The target is a DUF3783 domain-containing protein from Erysipelotrichales; the chain shown may be only one domain of it.

Target sequence: MKETLLLYHVADDVQKDIKNIAEQLHIQIQYLDESQLHETMGHILNIDGFEKSEVQNISGDFQQEFVFFAGMSDKQLDIILQLFRMQGIPKIPYKAMLTEHNVHYKFYQLYLSVADEYQQMSQINN

Starting binder, a nanobody (VHH): QVQLVETGGGLVQPGGSLRLSCTASGFTFGIPFMTWYRQAPGKQRELVAVIFAGTGSTNYTDSVRGRFTISRDNTKNMVYLQMNSLKPEDTAVYYCNVGFSDSWGQGTQVTVSS

Modelled complex:
Amino acid sequence: MKETLLLYHVADDVQKDIKNIAEQLHIQIQYLDESQLHETMGHILNIDGFEKSEVQNISGDFQQEFVFFAGMSDKQLDIILQLFRMQGIPKIPYKAMLTEHNVHYKFYQLYLSVADEYQQMSQINN
Amino acid sequence: QVQLVETGGGLVQPGGSLRLSCTASGFTFGIPFMTWYRQAPGKQRELVAVIFAGTGSTNYTDSVRGRFTISRDNTKNMVYLQMNSLKPEDTAVYYCNVGFSDSWGQGTQVTVSS
């Protein structure tokens, strides 16, 4: 699939910088908001076999910036993150890449999983 | 299939200069960006410099900013890295790459030692 960045609640100035890099790298950008929290990642990415989910109100705190990387290898992701750093883009703690497993997750489930993982890693690195 | 050949490395004293060259071939589409990496013994390969083909803009990792200059020759598919004011911590094997290529050349050794 085409290399794609999904951006959720990324600050306007950071979003502009990411867009500039993505355009030069020929990477597609999609923007997410709270209305998609109940959708599977596969549906959000328009992958065949992932139907639209029934509308569901998702309660909780989903205000943090989140970036999702699809259609990329681990090597490509490493290059993209290094380019972000070189361009002065701040580290975005909530991020994940598409896998054969998380394609089935609803965005809110993925968000909470990434948030929990980040919290555990912060406790270890402190 | 992308093929990359790095040249221009060598032994140099601190404060010296080297110019690295990279020949890229075997690609069928325009290259969106070109890069130089380096890998010191026991360390991961790190991105050092980038030049974007569309805008011609460049950027560098902080440790080399102001000392290294990436450039390209659009007519010959050549990428260069001018390295000035070299320090012992610049000692590494230097690799070029183009876009998201999975292919790597042999690299060129740069050794900065008094």
């Amino acid at each position: 699939m085409k290399e794609t960045l999904l951006l959720y609640h990324v600050a306007d100035d950071v979003q502009k910088d990411i867009k500039n890099i993505a355009e030069q790298l020929h990477i597609q950008i999609q923007y997410l908001d709270e209305s998609q929290l109940h959708e599977t990642m596969g549906h959000i990415l328009n992958i065949d076999g992932f139907e639209k989910s029934e509308v569901q109100n998702i309660s909780g705190d989903f205000q943090q910036e989140f970036v999702f990387f699809a259609g990329m290898s681990d090597k490509q992701l490493d290059i993209i993150l290094q380019l972000f750093r070189m361009q002065g883009i701040p580290k975005i703690p909530y991020k994940a890449m598409l896998t054969e497993h998380n394609v089935h997750y609803k965005f809110y489930q993925l968000y909470l999983s990434v948030a929990d993982e980040y919290q555990q890693m912060s406790q270890i690195n402190n | 299939q992308v093929q990359l050949v790095e040249t221009g490395g060598g032994l140099v004293q601190p404060g010296g200069s080297l110019r690295l060259s990279c020949t890229a071939s075997g690609f069928t589409f325009g290259i969106p960006f070109m890069t130089w990496y380096r890998q010191a013994p026991g360390k991961q390969r790190e991105l050092v410099a980038v030049i974007f083909a569309g805008t011609g803009s460049t950027n560098y990792t902080d440790s080399v900013r102001g000392r290294f200059t990436i450039s390209r020759d659009n007519t010959k598919n050549m990428v260069y890295l001018q390295m000035n004011s070299l320090k012992p911590e610049d000692t590494a094997v230097y690799y070029c790459n183009v876009g998201f290529s999975d292919s790597w050349g042999q690299g060129t050794q740069v050794t900065v030692s008094s």

Every structure and binding outcome below was computed, by modelling each complex and scoring its interface, and none was measured. Residues are numbered sequentially along each chain.

## Step 1: P32D, N59A, F100L

Three binder loops changed at once. In CDR1, P32 only grazed the target's Q24 and H26. In CDR2, the N59 side chain hydrogen-bonded to the backbone of M86 and to Q87, and also packed against M86. In CDR3, F100 lay against Q76, I79 and I80 on the target's helices.

The triple variant was predicted to bind much more weakly than the starting design, which stayed the current lead. The model gave no trustworthy placement for the complex, so there are no new contacts to read. Losing N59's polar side chain and F100's aromatic ring may both have hurt, but the changes came together and none can be blamed alone.

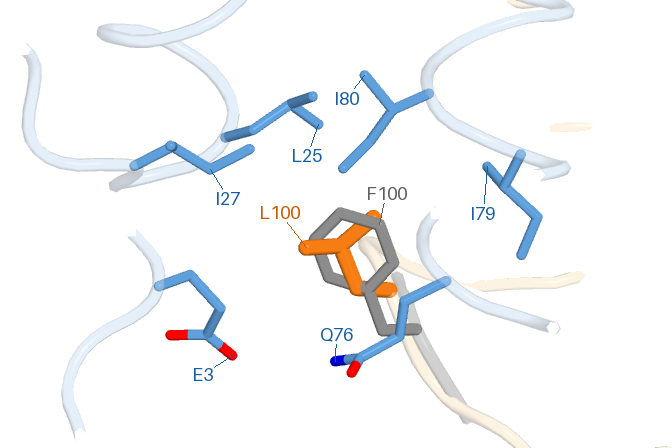
Close-up of F100L, with the old side chain gray, the new one orange and the target's residues, including L25, Q76, I79 and I80, blue. Each close-up shows one of several predicted models, with close polar atoms joined by dashes; the text follows the consensus of the predictions, so the two can differ.

## Step 2: F33Y, S57G, F100R, D102N

F33, in CDR1, packed on the target's L25 and I79, and F100 on Q76, I79 and I80. S57 in CDR2 and D102 in CDR3 were peripheral, making slight contact with Q24 and K75 respectively.

This variant greatly underperformed the current lead in silico, and the lead was kept. Again the binding pose was unreliable. F100R put a positive charge where an aromatic ring had met isoleucines, a plausible cost, but four simultaneous changes leave the cause open.

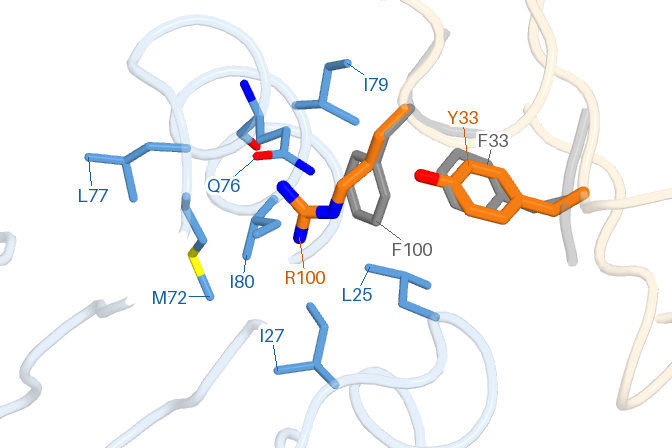
F100R and F33Y laid onto the earlier design's pose, near L25, Q76, I79 and I80.

## Step 3: F52L, T55L, N59D

All three positions are in CDR2. F52 packed on the target's Q24 and L25, T55 hydrogen-bonded to Q24, and N59 held M86 and Q87 as before.

Predicted binding was far weaker, so the starting design remained the current lead. No dependable pose emerged. T55L removed a side chain able to hydrogen-bond to Q24, which may have contributed, though its share can't be separated from the others.

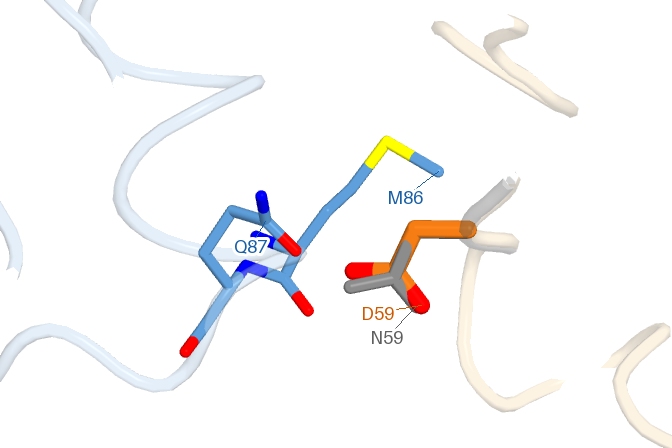
N59D laid onto the earlier design's pose, near M86 and Q87.

## Step 4: T55N, S57L, N59G

The same stretch of CDR2 changed again. T55 hydrogen-bonded to Q24, S57 hardly met it, and N59 bonded to Q87 and the backbone of M86.

This time the variant was predicted to bind much more tightly, and it became the current lead. N55 hydrogen-bonded to the target's N20, while its backbone bonded to Q24 and its side chain packed there. L57 packed on Q87, and G59 kept only slight contact with M86 and Q87. Nearby, F52 added contacts with I21 and L83, and the backbone of G54 bonded to Q24. In exchange, framework residue L47 lost its backbone bond to Q82 and its packing on L83. The new contacts around Q24 may explain the gain, but no single change can claim it.

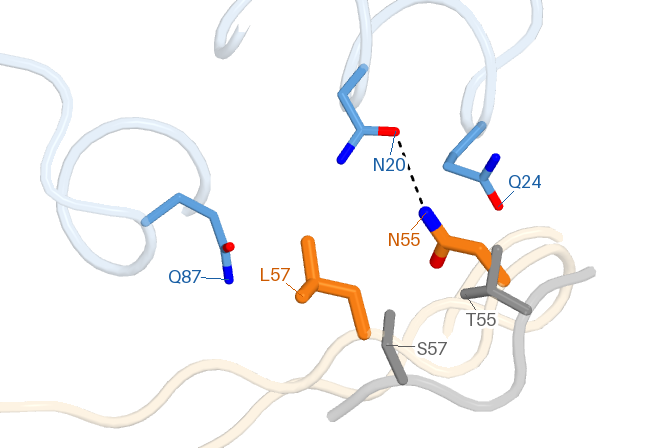
T55N and S57L near N20, Q24 and Q87.

## Step 5: G59N

One change restored the asparagine of the starting design. G59, having no side chain, had little contact with M86 and Q87.

The reversal was predicted to bind worse than the current lead, so G59 stayed. N59 did pack on M86 and Q87 and hydrogen-bond to Q87. Yet F52 lost I21 and L83, and N55 lost its bond to N20. The likely reading is that the local gain didn't repay those losses: a new hydrogen bond doesn't guarantee a better interface.

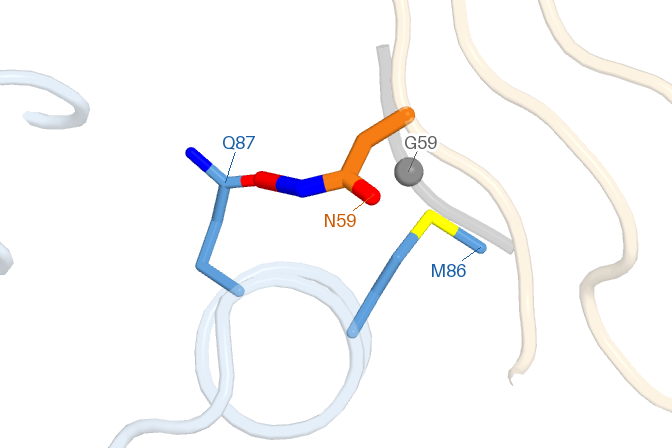
G59N near M86 and Q87.

## Step 6: N55T

This change also restored a starting residue. N55 bonded to N20 through its side chain and to Q24 through its backbone, and packed on Q24.

Predicted binding was weaker, and N55 was retained. T55 still hydrogen-bonded to Q24 and packed there, but the link to N20 was gone, as was the G54 backbone bond to Q24. Asparagine's amide offers more hydrogen-bonding capacity than threonine's single hydroxyl, which probably helps beside polar N20 and Q24. Because this change was made alone, it shows a predicted preference for asparagine over threonine in this setting.

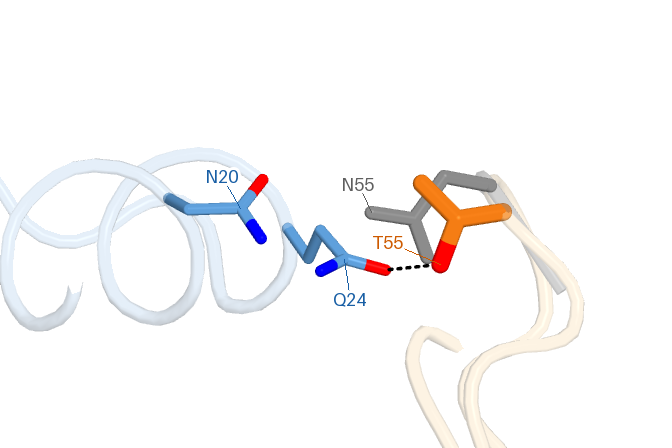
N55T near N20 and Q24.

## Step 7: G30R, F52Y, L57S, G59N

G30, in CDR1, had no steady contact with the target. In CDR2, F52 packed on I21, Q24, L25 and L83, L57 packed on Q87, and G59 scarcely met M86 and Q87.

The combination outperformed the current lead in silico and replaced it. R30 still found no steady partner. Y52 kept Q24 and L25 but not I21 or L83, and S57 made no steady contact. N59 packed on M86 and hydrogen-bonded to its backbone. Elsewhere, L47 regained L83 and F100 reached L25, while N55 lost its bond to N20 and its packing on Q24, and T58 lost a backbone bond to Q87.

These mixed exchanges don't clearly explain the gain. G59N had looked unfavorable alone, so its effect seems to depend on its neighbors.

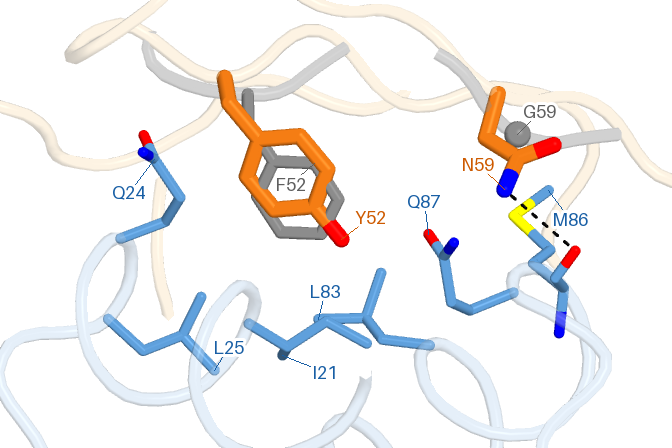
F52Y and G59N near Q24, L25, L83 and M86.

## Step 8: P32K, A53L, N59P

P32 brushed Q24, and A53 in CDR2 had no steady contact. N59 packed on M86 and bonded to its backbone.

Predicted binding was essentially unchanged, so the current lead stayed in place. K32 packed on H26, a residue in a target loop, while L53 still touched nothing steadily. P59 packed on Q87 instead of M86. Y52 gained a hydrogen bond to Q87 and packing there, and N55 regained its packing on Q24, but F100 lost L25. Gains and losses may simply have balanced.

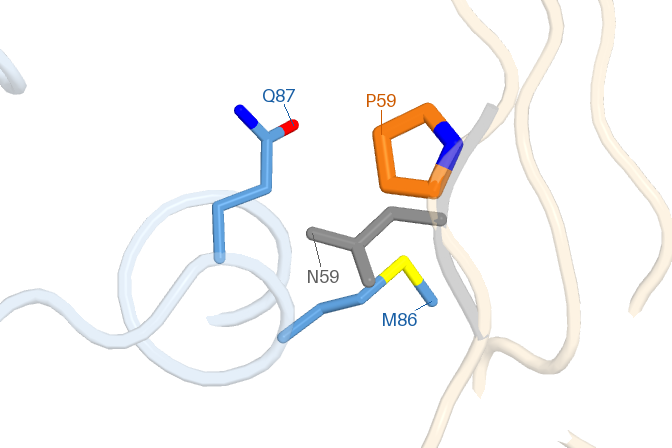
N59P near M86 and Q87.

## Step 9: P32D

A single CDR1 change was made to the current lead, whose P32 made only marginal contact with Q24.

The variant was predicted to bind more tightly and became the current lead. D32 hydrogen-bonded to the target's H26, and N55 again packed on Q24. Proline's side chain can't hydrogen-bond but aspartate's can, which likely accounts for much of the gain. The same change had appeared in the failed trio of step 1, a reminder that a poor combination can hide a useful member.

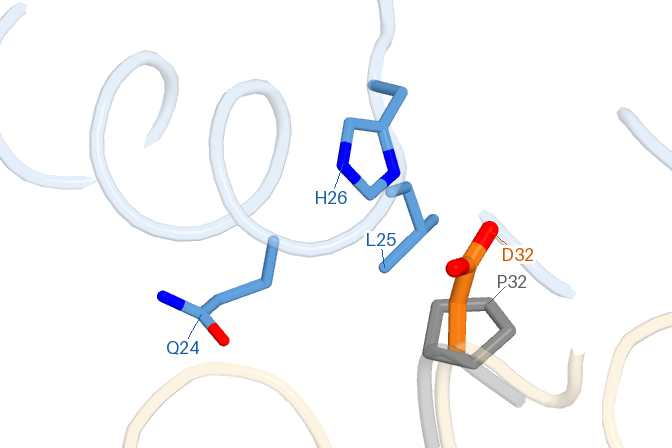
P32D near Q24, L25 and H26.

## Step 10: F33D

F33 now packed on three hydrophobic target residues: L25, I79 and L83.

Replacing it brought a large predicted loss, and F33 was kept. The model no longer placed the complex with confidence. Aspartate is smaller and negatively charged, so it probably can't replace a phenyl ring among leucines and isoleucine.

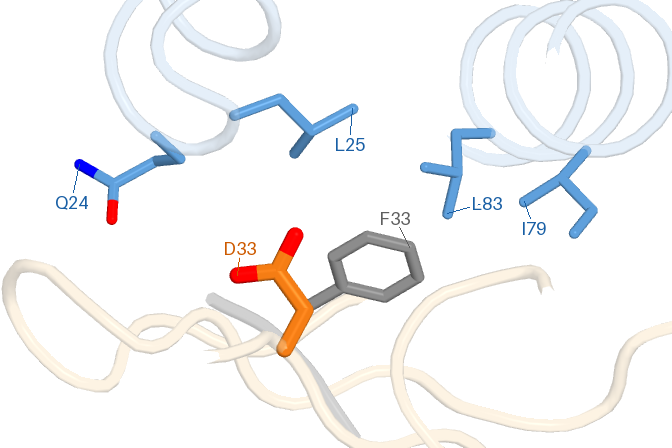
F33D laid onto the earlier design's pose, near L25, I79 and L83.

## Step 11: F100I

F100 packed on L25, Q76, I79 and I80. Isoleucine is also hydrophobic, but smaller and not aromatic.

The variant was predicted to bind far worse, leaving the current lead unchanged. I100 still packed on Q76 and I79 but lost L25 and I80. Hydrophobicity alone was apparently not enough; the breadth of the aromatic ring seems to matter.

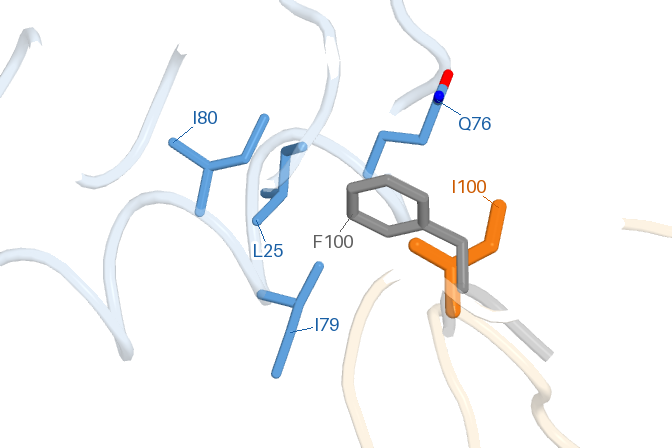
F100I near L25, Q76, I79 and I80.

## Step 12: R30S, V50W, N59W, F100Y

In the current lead, R30 packed on H26. V50, in CDR2, packed on L83 and M86, N59 packed on M86 and bonded to Q87, and F100 kept its four partners.

Predicted binding was much weaker, and the lead held. The pose was too uncertain to interpret. Two bulky tryptophans may have crowded the region near M86, but these changes were not tested separately, so F100Y in particular remains unjudged.

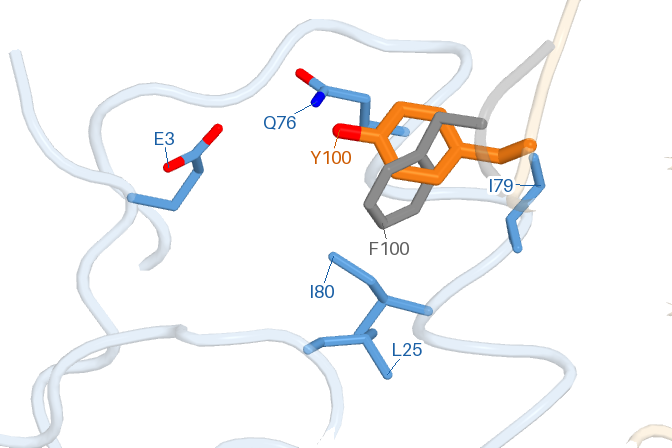
F100Y laid onto the earlier design's pose, near L25, Q76, I79 and I80.

## Step 13: F100R

Here arginine replaced F100 alone, at the contact with L25, Q76, I79 and I80.

It was predicted to bind more weakly than the current lead, which was kept. R100 formed a salt bridge with the target's E3 and still packed on Q76 and I79, but contact with L25 and I80 disappeared, along with the D32 bond to H26. The new charge pairing probably didn't make up for the lost contacts, though it may explain why the loss was smaller than with isoleucine.

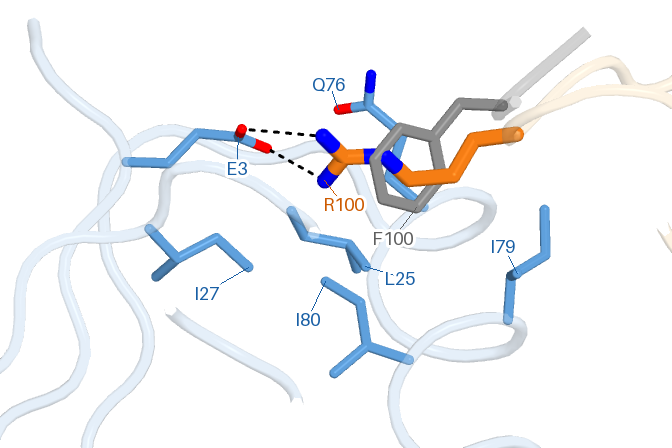
F100R near E3, L25, Q76, I79 and I80.

## Step 14: F33Q, Y52Q, N55L

F33 packed on L25, I79 and L83, Y52 on Q24 and L25. N55 packed on Q24 and bonded to it through its backbone.

The trio greatly underperformed in silico, so the current lead stood. No reliable pose was obtained. Two aromatic rings had given way to polar, flexible glutamines, a likely cost beside L25, but the separate contributions are unknown.

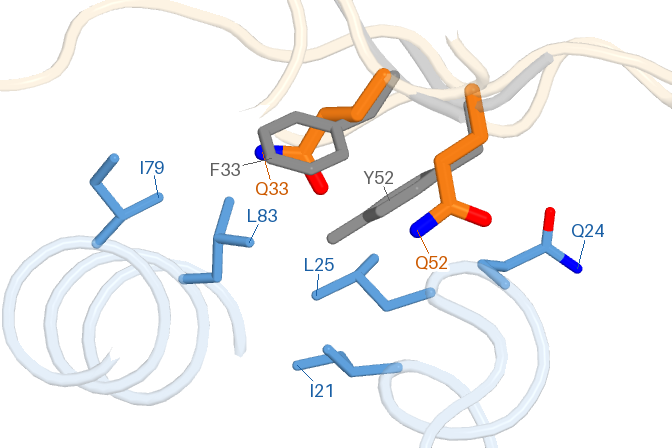
F33Q and Y52Q laid onto the earlier design's pose, near Q24, L25, I79 and L83.

## Step 15: N55P

N55 was changed alone, with its packing and backbone bond to Q24 at stake.

The result was a predicted loss, and N55 stayed. P55 had no steady target contact, although S57 picked up a hydrogen bond to Q24. Proline lacks the backbone N–H and the polar side chain of asparagine, so it is probably poorly suited to this polar spot.

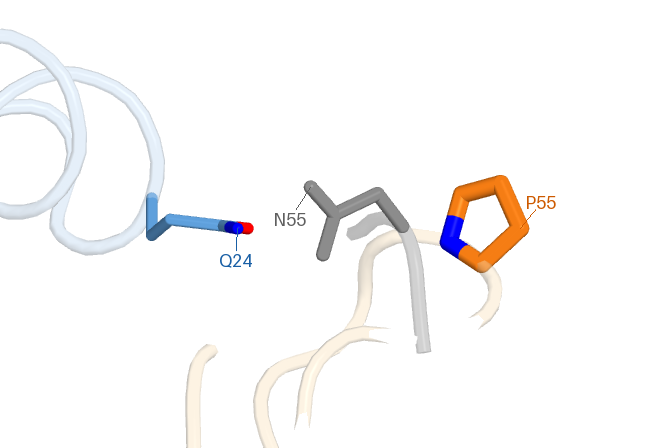
N55P near Q24.

## Step 16: Y52N

Y52 packed on Q24 and L25 from CDR2.

With asparagine there, the design was predicted to bind far more weakly, and the current lead was kept. The modelled pose lost its reliability. Asparagine is smaller and has no aromatic ring, which likely leaves L25 poorly covered.

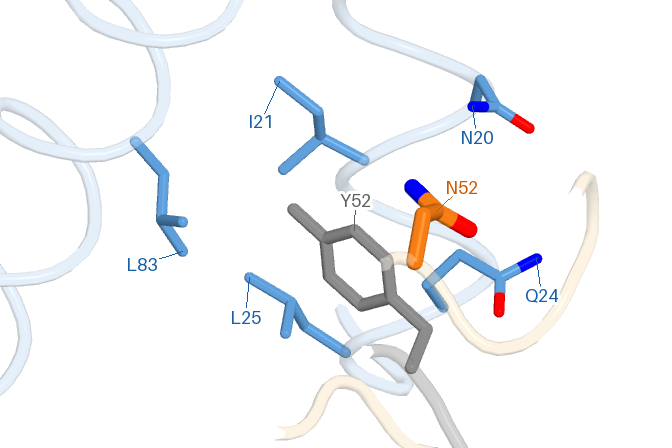
Y52N near Q24, L25 and L83.

## The final design

The best design overall was the one reached in step 9. It differs from the start by G30R, P32D, F52Y and T55N, and is predicted to bind much more tightly.

Final binder sequence: QVQLVETGGGLVQPGGSLRLSCTASGFTFRIDFMTWYRQAPGKQRELVAVIYAGNGSTNYTDSVRGRFTISRDNTKNMVYLQMNSLKPEDTAVYYCNVGFSDSWGQGTQVTVSS

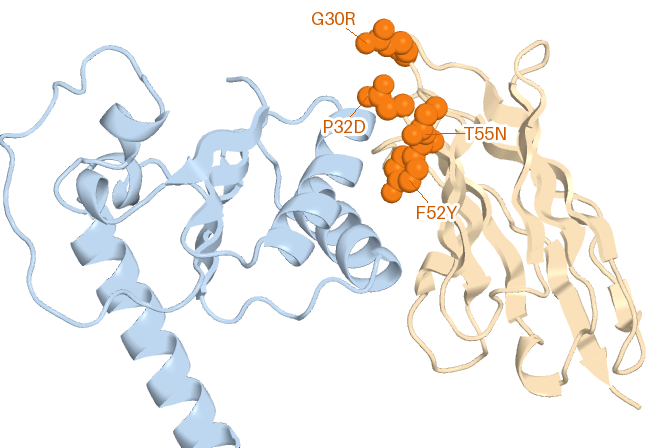
The whole final complex, with the target pale blue, the binder pale orange and the side chains that differ from the start shown as orange spheres.

## What this target wants from a binder

The predictions favor aromatic side chains over the hydrophobic helix surface around L25, I79, I80 and L83. Position 100 is the clearest case: phenylalanine beat both isoleucine and arginine when each was tried alone. At 33, phenylalanine is favored over aspartate. At 52, tyrosine is favored over asparagine; it entered with other changes, so its advantage over phenylalanine is unproven. L47 and V50 add hydrophobic contact near L83 and M86, but neither was tested alone.

Around this core, the favored contacts are polar. Position 32 suits aspartate, which can hydrogen-bond to H26. Position 55 suits asparagine beside Q24, ahead of threonine or proline. D102 forms a modelled salt bridge with K75, and R30 packs on H26, but their individual value is unsettled. Position 59 depends on context: asparagine lost to glycine in one setting, yet belongs to the best design.

What to avoid, on these predictions, is charge or small polar groups in the hydrophobic core, loss of ring area at 100, and proline at 55. Changes that failed only in groups, such as F33Y and F100Y, remain open questions.